An Antibody Fv on the CutA1 Protein of a Parcubacteria Bacterium

The surface covered here is made mostly of helix, rich in lysine and arginine, and edged by loops and a short stretch of strand that add acidic and small polar residues. It belongs to the CutA1 divalent ion tolerance protein from the Parcubacteria group, and the binder is an antibody Fv, a heavy-chain and a light-chain variable domain. The structures are modelled and the verdicts on binding are computed from them; no experiment stands behind either.

Target sequence: MVLVSVTFPTMSEARRFSKKLVRQRLAACVNIHPIESIYWWKGKLVHTQEAIAEAKTVNGKVSAIKRFVQKNHSDQIPAVIVTSVRDTLSSYRKWVAIETHKHARS

Starting antibody: VH: EVHLVESGGGLVQPGRSLRLSCAASGFTISSYFMHWVRQAPGKGLEWVSDIRNSRGSTGYADSVKGRFTVSRDNAKNSLYLQMNSLRGEDTAIYYCAKEELGDSEEYEYAMAVWGQGTTVTVSS VL: DIQMTQSPILLSASVGDRVTITCRASQSIVNELNWYQQRTNGSPRLLIYAASKLHSGVPSRFSGSGSGTDFTLTINSLQPDDEADYYCQQDLDLRPMTFGAGTRLEIK

Folding the sequences together gives this model.
Amino acid sequence: MVLVSVTFPTMSEARRFSKKLVRQRLAACVNIHPIESIYWWKGKLVHTQEAIAEAKTVNGKVSAIKRFVQKNHSDQIPAVIVTSVRDTLSSYRKWVAIETHKHARS
Amino acid sequence: EVHLVESGGGLVQPGRSLRLSCAASGFTISSYFMHWVRQAPGKGLEWVSDIRNSRGSTGYADSVKGRFTVSRDNAKNSLYLQMNSLRGEDTAIYYCAKEELGDSEEYEYAMAVWGQGTTVTVSS
Amino acid sequence: DIQMTQSPILLSASVGDRVTITCRASQSIVNELNWYQQRTNGSPRLLIYAASKLHSGVPSRFSGSGSGTDFTLTINSLQPDDEADYYCQQDLDLRPMTFGAGTRLEIK
């Protein structure tokens, strides 16, 4: 089981992406929350409000998620971070595996 | 009251440049994904470019990448398409279109508002 | 890129008929499909979004169905004003979005 975190400029883009991700069975669940971001960009210190989509998925879906981000994300260099899940409830791990192996449905 | 009007089309020679404009009224153009879509004579619709809300991220079809540039002027509430190195295959009607959120489903978007189009003819 | 295949290319029908236009995606697009109408010398008009959702102001004789790769636009009780070109368009992938080649509907 892995977490794939993707940062979006807005909550609306995070929601739009997350719905598509779950519908395609690329993730079992996506948690979405607003964030504040602070970073250097083109010589200026940026402080802005953004959103993060945190997908619960399996390692076999990571390449498809990255490709989908490239086709849909506003940013040219989107923040996509993959984190290995060291431990979780076995029932939750099974649920994630099951949901990501179903055929996509509307 | 939501309205889009394209302009700036014309007859141009291959290799030349042209700038299309799309004037928006009844909404703030920078709050929505905006698109350019073209239609060659007797052919179907082809997506050309977008510019997005918030940061103004831009995207292009492979057929125009490196030659066309989409931009907007928020003060004039207008969208632009700068077309360089024009080719015969760029001959088309060019439409601007606005995405809208559908009212019956969360986060379902489609190109719901279209302008009348402006014609670009690339010919010697 | 996701390719969209429409059939038929040309459809001829009479007022009052029930007509069906099909669209097939080269890969699953789930329900991320829109339908547009374009009358002669007109701009595209959104009819259906999310495969089956009727856009505001579109007559209820239009309906959409399907999911995955196979989609259908149905016009019940064809009217003279329905003479037009019809396009499907996928928006699962946004860069690029892609359209079908179109179906011309002619009224006898």

Residues are numbered sequentially along each chain. In the starting model, heavy-chain E99 and E108 and light-chain E32 form salt bridges with target R16, K19 and R23, while light-chain D1 pairs with target K71. Heavy-chain R52 and R55 reach the acidic target residues E13, E50 and D75. Light-chain L92 supplies an apolar contact at target F68. Each variant below is compared with the parent sequence, the best design so far. If a variant is predicted to be better, all its substitutions pass into the parent sequence; otherwise all are dropped.

The first variant is heavy-chain E108D + light-chain R95E. It is predicted to diminish binding greatly. In the parent sequence, E108 forms salt bridges with target K19 and R23, and R95 pairs backbone to backbone with target K71. D108 keeps only R23, E95 has little contact with K71, and the whole pose shifts. Heavy-chain R52 loses its salt bridge with target E13 and its hydrogen bonds to N72 and S74, which probably accounts for part of the decline. The pair does not show which substitution causes the shift.

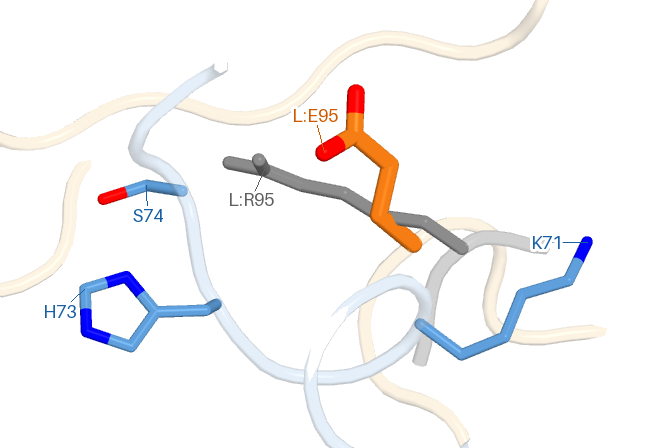
Light-chain R95E near target K71, H73 and S74, with the old side chain in gray, the new one in orange and the target's residues in blue. Here and below, any dashes link polar atoms that lie close in one sampled model; only those that persist from model to model count as bonds in the text.

The next variant joins heavy-chain F33L + heavy-chain S57R. A large drop in binding is predicted. F33 packs against target E13, while the S57 side chain hydrogen-bonds to the backbone of target S74 and rests against that residue. The model finds no reliable placement for the variant, so its new contacts cannot be read. One plausible difficulty is size: arginine is far bulkier than the serine it replaces.

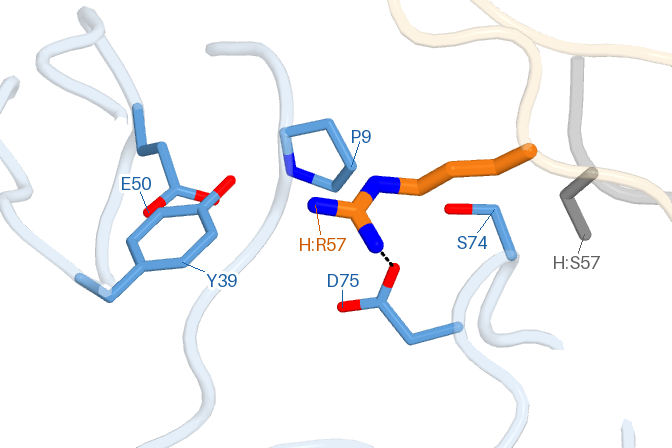
Heavy-chain S57R near target P9, Y39, E50, S74 and D75.

Heavy-chain Y109W + light-chain D93R comes next, and it too is predicted to diminish binding greatly. Y109 lies against target R16, and D93 lies against target K71. Again the complex has no dependable modelled position. The D93R change puts a positive charge where a negative one faced a lysine, so repulsion may contribute. The effect of the larger tryptophan ring cannot be separated from it.

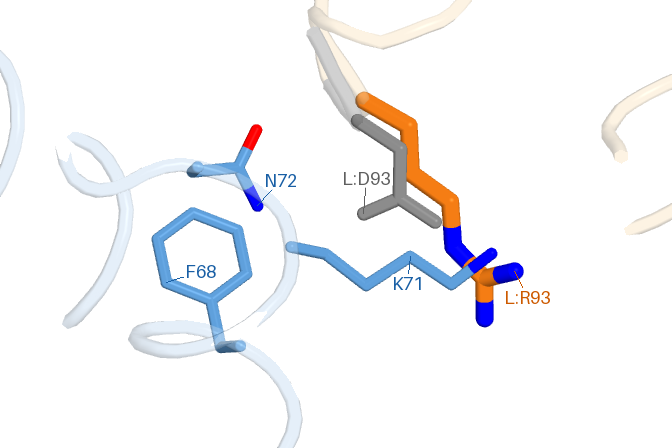
Light-chain D93R near target F68, K71 and N72.

Two light-chain positions change in V30F + L92Y. Predicted binding falls far below that of the parent sequence. V30 packs on target R23 and Q24; L92 packs on Q24 and F68, and its backbone hydrogen-bonds to N72. With two aromatic rings in their place, the model no longer settles on a way to dock. Crowding is a reasonable guess, since both new side chains are larger.

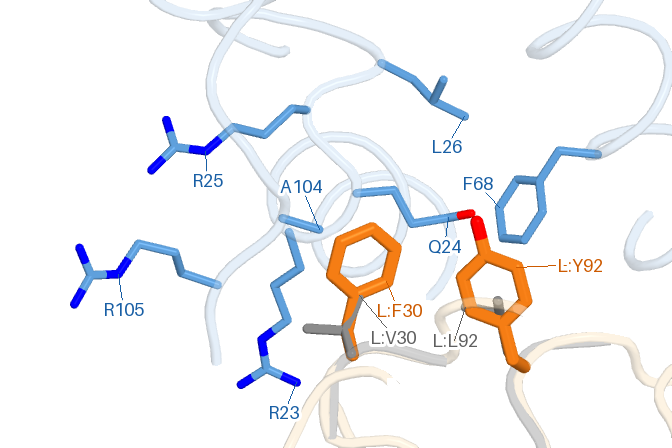
Light-chain V30F and L92Y, laid onto the parent pose, near target R23, Q24, R25, L26, F68, A104 and R105.

The light-chain pair D91G + L92K follows. The prediction is a severe loss of binding. The backbone of D91 hydrogen-bonds to target K20, beside the apolar contact that L92 makes with Q24 and F68. No trustworthy arrangement emerges for the variant. A charged lysine is likely to be a poor replacement for leucine against the phenylalanine, although the glycine may also matter.

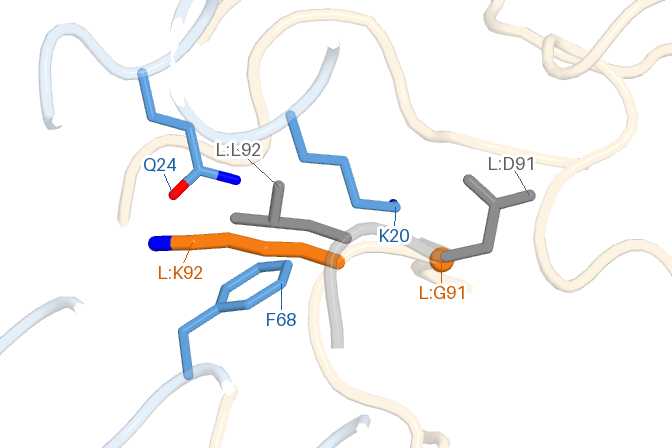
Light-chain L92K and D91G near target K20, Q24 and F68.

In heavy-chain S57F + light-chain N31K, a small polar residue becomes aromatic and a neutral one becomes basic. The variant is predicted to diminish binding, by a plain margin. F57 packs on target P9 and S74 but gives up serine's hydrogen bond to the S74 backbone. K31 rests on target S106, where N31 had only a slight contact with R23. Light-chain D91 gains a salt bridge with target R16, while heavy-chain R55 loses one with D75. The added packing seems not to repay the lost polar contacts.

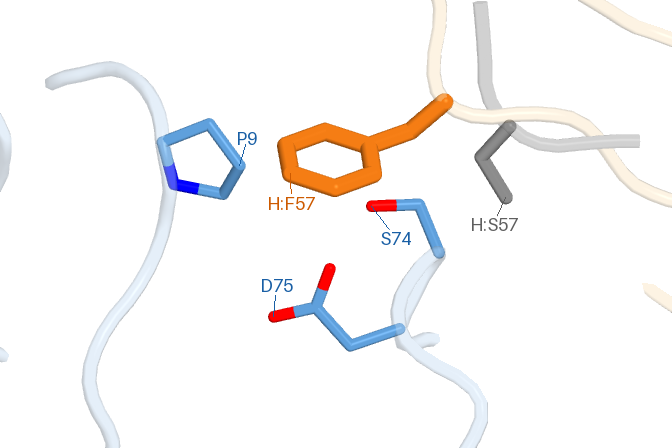
Heavy-chain S57F near target P9, S74 and D75.

Heavy-chain E99M + heavy-chain E105K alters two acidic residues in the third heavy-chain loop. It is predicted to diminish binding greatly. E99 forms a salt bridge with target R16, and E105 makes slight contact with target K19. The variant's position on the target is left unresolved. Both changes remove negative charge facing a basic surface, which offers a likely reason for the loss.

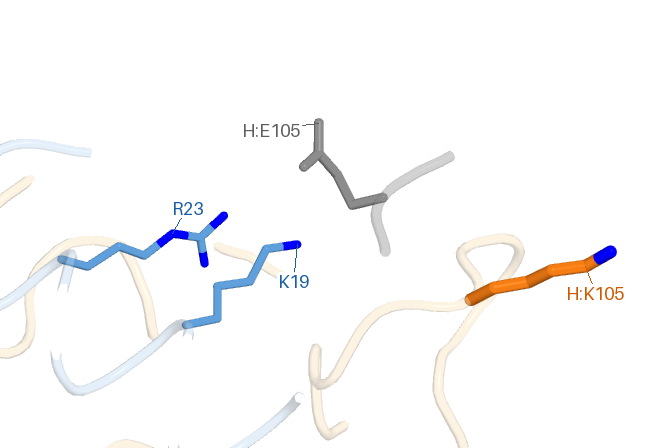
Heavy-chain E105K, laid onto the parent pose, near target K19 and R23.

Another light-chain pair is L92Q + R95D. Here also the predicted loss of binding is large. In the parent sequence L92 packs on target Q24 and F68, and the R95 backbone pairs with that of K71. Neither contact can be traced in the variant, whose pose is uncertain. Glutamine is more polar than leucine and probably suits F68 less well, but R95D may contribute as well.

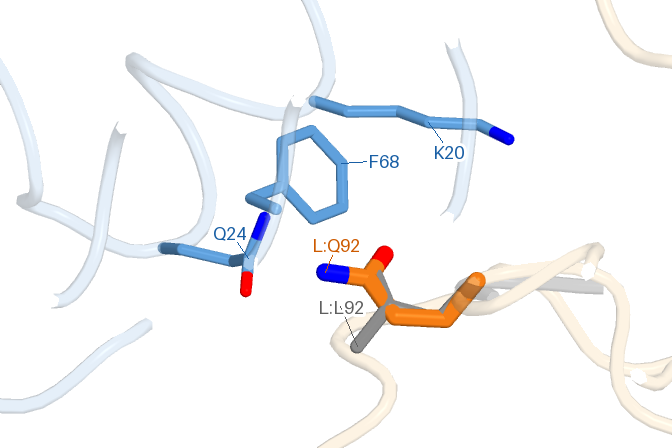
Light-chain L92Q, laid onto the parent pose, near target K20, Q24 and F68.

Heavy-chain S54K + heavy-chain E108D brings back the aspartate at position 108 with a different partner. This variant is predicted to boost binding, and both substitutions are carried forward. S54 only grazes target P9, T10 and E13. The K54 side chain hydrogen-bonds to the backbone of P9 and Q49 and to T48, and it packs on T10. D108 keeps the salt bridge with R23 but loses the one with K19; heavy-chain E106 now packs on K19, and light-chain V30 on R105. Lysine's greater length and its charge plausibly explain the new contacts at position 54. The gain still belongs to the pair.

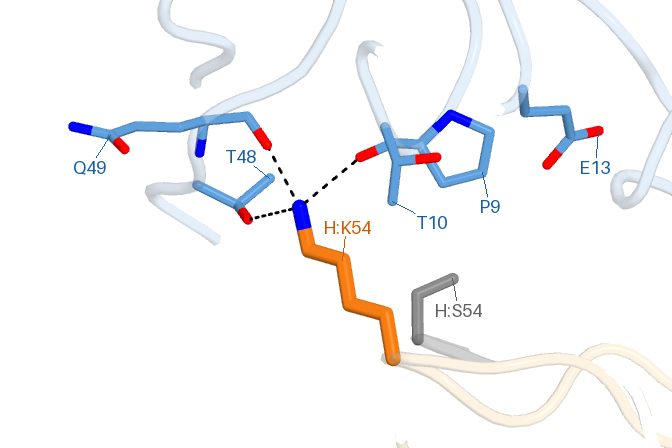
Heavy-chain S54K near target P9, T10, E13, T48 and Q49.

The parent sequence now contains K54 and D108. Against it stands heavy-chain Y109R + light-chain N31Q, which is predicted to diminish binding greatly. Y109 packs on target R16, but R109 finds no stable partner. N31 hydrogen-bonds to target R23 and packs on S106; Q31 keeps only the S106 contact. Heavy-chain Y107 and D108 pick up contacts with R23 and R16 respectively, yet K54 loses its hydrogen bond to T48, and E106 loses both K19 and R23. Arginine facing R16 invites repulsion between like charges, a likely contributor.

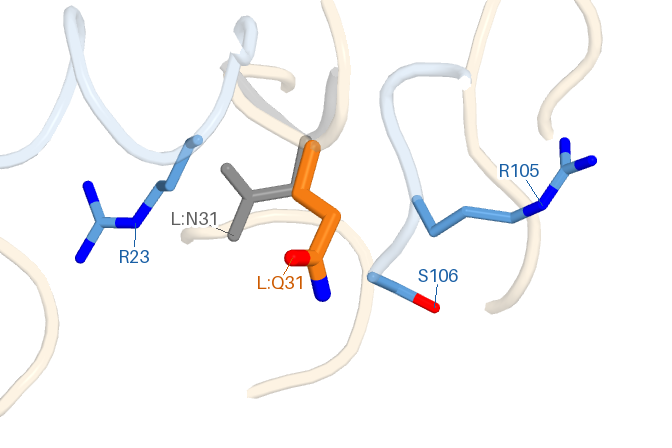
Light-chain N31Q near target R23, R105 and S106.

Heavy-chain Y107D + light-chain L94S makes two contact residues smaller and more polar. Predicted binding drops sharply. Y107 packs on target R15, whereas D107 has only a faint contact with K19. L94 packs on R16 and pairs backbone to backbone with K71; S94 instead hydrogen-bonds to N72 through both backbone and side chain. Heavy-chain F33 gains packing on R16 and light-chain D93 a hydrogen bond to N72, but heavy-chain E106 loses K19 and R23, and light-chain V30 loses S106. The lost tyrosine and leucine packing over the arginines may outweigh the new polar contacts.

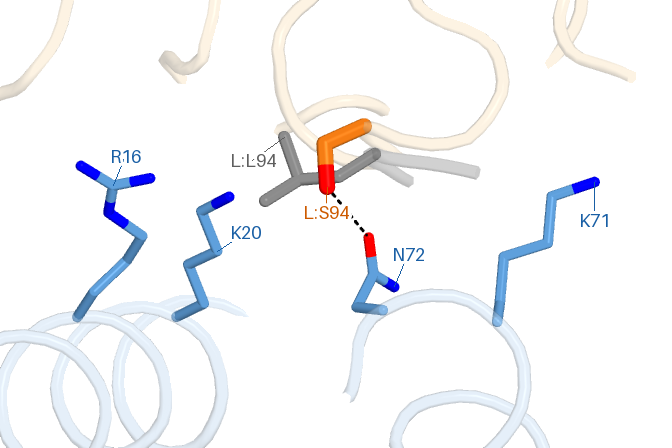
Light-chain L94S near target R16, K20, K71 and N72.

Position 57 returns in heavy-chain S57I + light-chain N31Y. The variant is predicted to diminish binding by a wide margin. S57 hydrogen-bonds to the target S74 backbone, and N31 to target R23. No convincing placement is found once they are replaced. Isoleucine's side chain cannot form a hydrogen bond, so the serine's contact would be lost in any pose; the tyrosine's share is unknown.

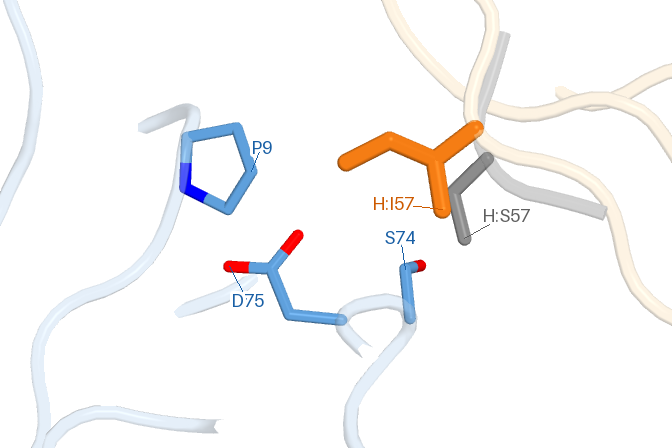
Heavy-chain S57I near target P9, S74 and D75.

Heavy-chain S57V + heavy-chain E99K pairs a modest increase in size with a reversal of charge. A large loss of binding is predicted. In the parent sequence S57 holds the S74 backbone and E99 forms a salt bridge with target R16. The variant's docking is too uncertain to show what replaces them. Lysine opposite R16 would set like charges against each other, which probably hurts, while the part played by valine stays open.

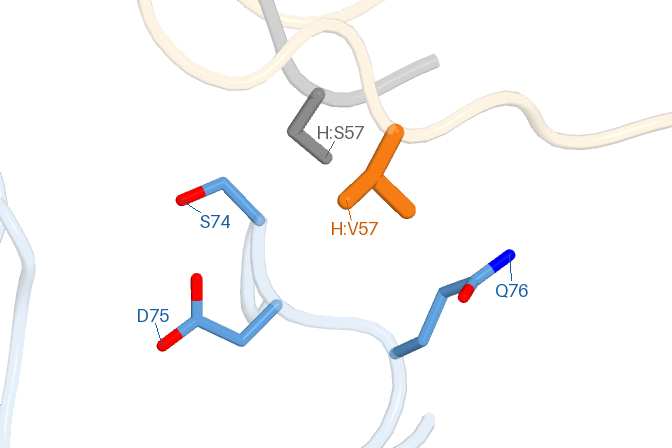
Heavy-chain S57V near target S74, D75 and Q76.

With heavy-chain R52V + light-chain L92M, binding is predicted to be greatly diminished. R52 has a salt bridge with target E13, hydrogen bonds to the N72 backbone and to S74, and packing on S74; V52 retains only the packing. M92 keeps leucine's contacts with K20, N72, Q24 and F68 and adds packing on K20. New salt bridges join heavy-chain D108 to K19 and light-chain D91 to R16, and F33 packs on E13. However, K54 loses contacts with P9 and T10, and S57 its hydrogen bond to S74. Because M92 preserves its local contacts, the loss of the charged R52 looks the likelier cause, though the pair does not prove it.

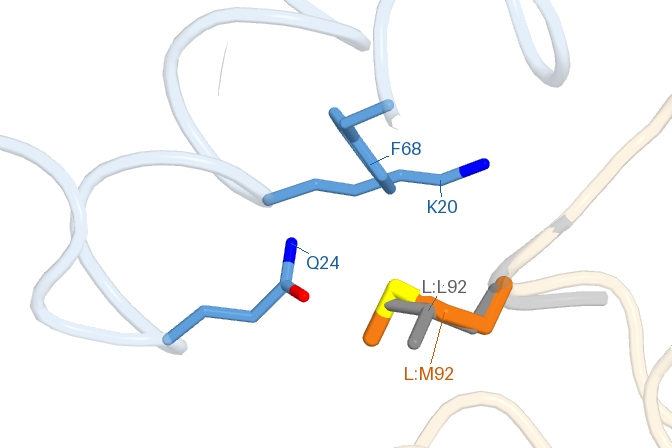
Light-chain L92M near target K20, Q24 and F68.

Heavy-chain E106D + light-chain L94A shortens two side chains. The variant is predicted to diminish binding, plainly but less drastically than many others. E106 packs on target K19 and forms a salt bridge with R23; D106 forms one with K19 instead. A94 preserves the backbone pairing with K71 and adds a backbone hydrogen bond to N72, but no longer packs on R16. Heavy-chain F33 gains packing on R16, and light-chain L92 loses its backbone hydrogen bond to K20. Alanine is probably too small to replace leucine's cover over R16.

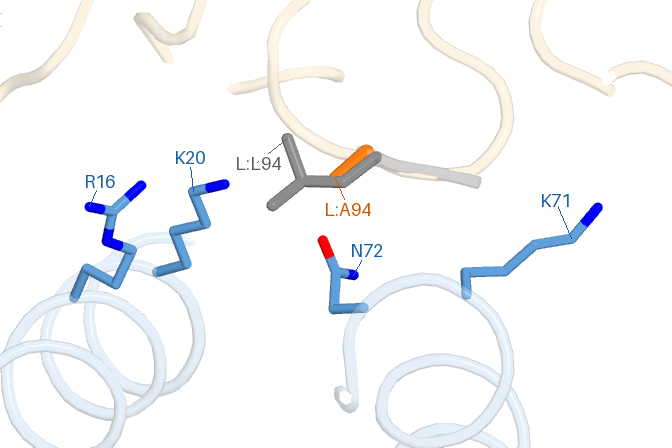
Light-chain L94A near target R16, K20, K71 and N72.

Light-chain L92T + light-chain R95T is also predicted to diminish binding, again by a plain margin. T92 keeps its backbone hydrogen bonds to target K20 and N72 and its packing on F68, but loses Q24. T95 retains the backbone pairing with K71 without the arginine side chain's hydrogen bonds to the backbone of H73 and S74. Light-chain S28 and D91 gain contacts with Q24 and R16, and heavy-chain F33 with E13. Meanwhile heavy-chain R52 loses its hydrogen bond to S74, and S57 leaves S74 altogether. The shorter threonines may simply reach less of the target.

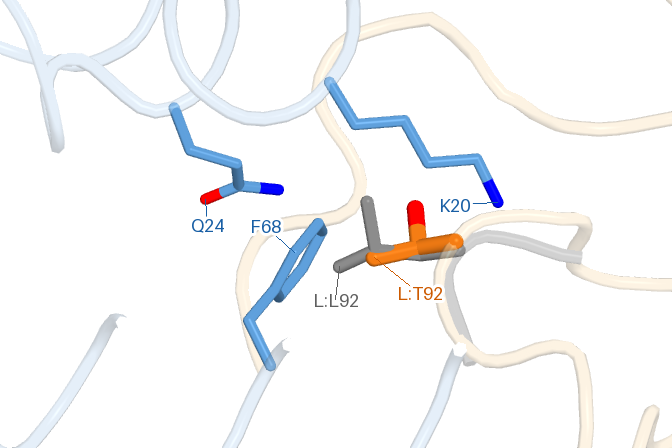
Light-chain L92T near target K20, Q24 and F68.

In heavy-chain F33R + light-chain D93G, an aromatic residue becomes basic and an acidic side chain disappears. The predicted effect is a large loss of binding. F33 touches target E13 and R16 only lightly, and D93 packs on target K71. The model cannot place the variant with any assurance. Glycine removes the negative charge beside K71, a plausible part of the loss, but F33R cannot be excluded.

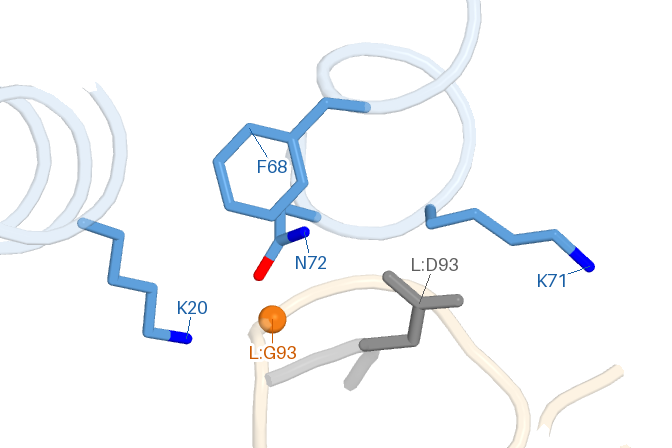
Light-chain D93G, laid onto the parent pose, near target K20, F68, K71 and N72.

Heavy-chain G102L + light-chain N31D is predicted to boost binding, and both substitutions enter the parent sequence. Position 102 has no lasting contact with the target as either glycine or leucine, so the contacts do not explain what L102 contributes. At position 31, asparagine's hydrogen bond to target R23 and packing on S106 give way to a salt bridge between D31 and R23. Heavy-chain D108 shifts its salt bridge from R23 to K19, light-chain E32 gains one with K19, and E106 exchanges its side-chain contacts with K19 and R23 for a backbone hydrogen bond to K19. An acidic residue at position 31 plausibly suits the basic R23 better than a neutral one.

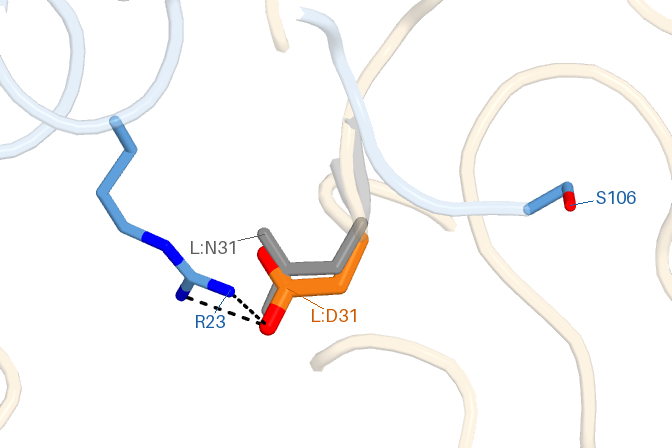
Light-chain N31D near target R23 and S106.

The best design of all is this last variant, with heavy-chain S54K, G102L and E108D and light-chain N31D. It is predicted to bind far better than the starting antibody.

Final antibody: VH: EVHLVESGGGLVQPGRSLRLSCAASGFTISSYFMHWVRQAPGKGLEWVSDIRNKRGSTGYADSVKGRFTVSRDNAKNSLYLQMNSLRGEDTAIYYCAKEELLDSEEYDYAMAVWGQGTTVTVSS VL: DIQMTQSPILLSASVGDRVTITCRASQSIVDELNWYQQRTNGSPRLLIYAASKLHSGVPSRFSGSGSGTDFTLTINSLQPDDEADYYCQQDLDLRPMTFGAGTRLEIK

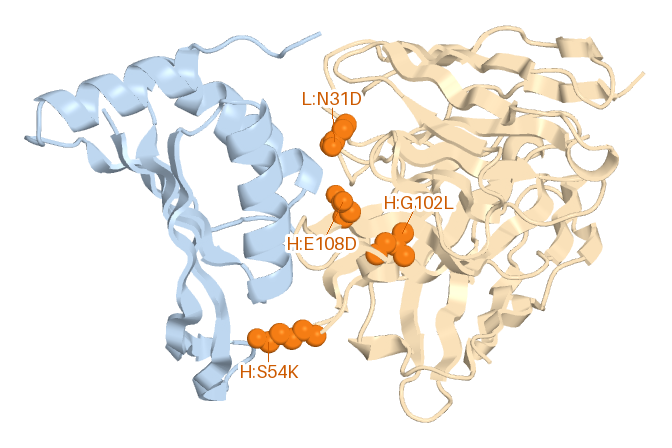
The whole final complex, with the target in pale blue, the binder in pale orange and the side chains that differ from the start shown as orange spheres.

What this target wants, as far as the predictions show, is negative charge over its basic helices. They favor acidic side chains at heavy-chain 99 and 108 and at light-chain 31, 32 and 93, near target R16, K19, K20, R23 and K71. Losing or reversing the charge at heavy-chain 99 or light-chain 93 accompanies large predicted losses, always alongside a second change. Aspartate at heavy-chain 108 appears in both a poor pair and a good one, so its own effect is unsettled.

At the acidic and polar edge the preference reverses. Heavy-chain R52 and R55 suit target E13, E50 and D75, and K54 reaches P9, T48 and Q49. Heavy-chain 57 is best left as a small serine that can hydrogen-bond to S74; arginine, phenylalanine, isoleucine and valine there all belong to weaker predicted variants.

Packing matters too. Tyrosines at heavy-chain 107 and 109 lie over target R15 and R16, leucine at light-chain 94 covers R16, and leucine at light-chain 92 meets Q24 and F68. No replacement tried at these four positions is part of an improved variant, although methionine at 92 keeps the local contacts. Light-chain R95 is worth keeping for its hydrogen bonds to H73 and S74. The predictions advise against basic residues facing the basic helices, and against trading these packing side chains for small or polar ones. Since every variant changes two positions at once, each of these preferences remains an inference.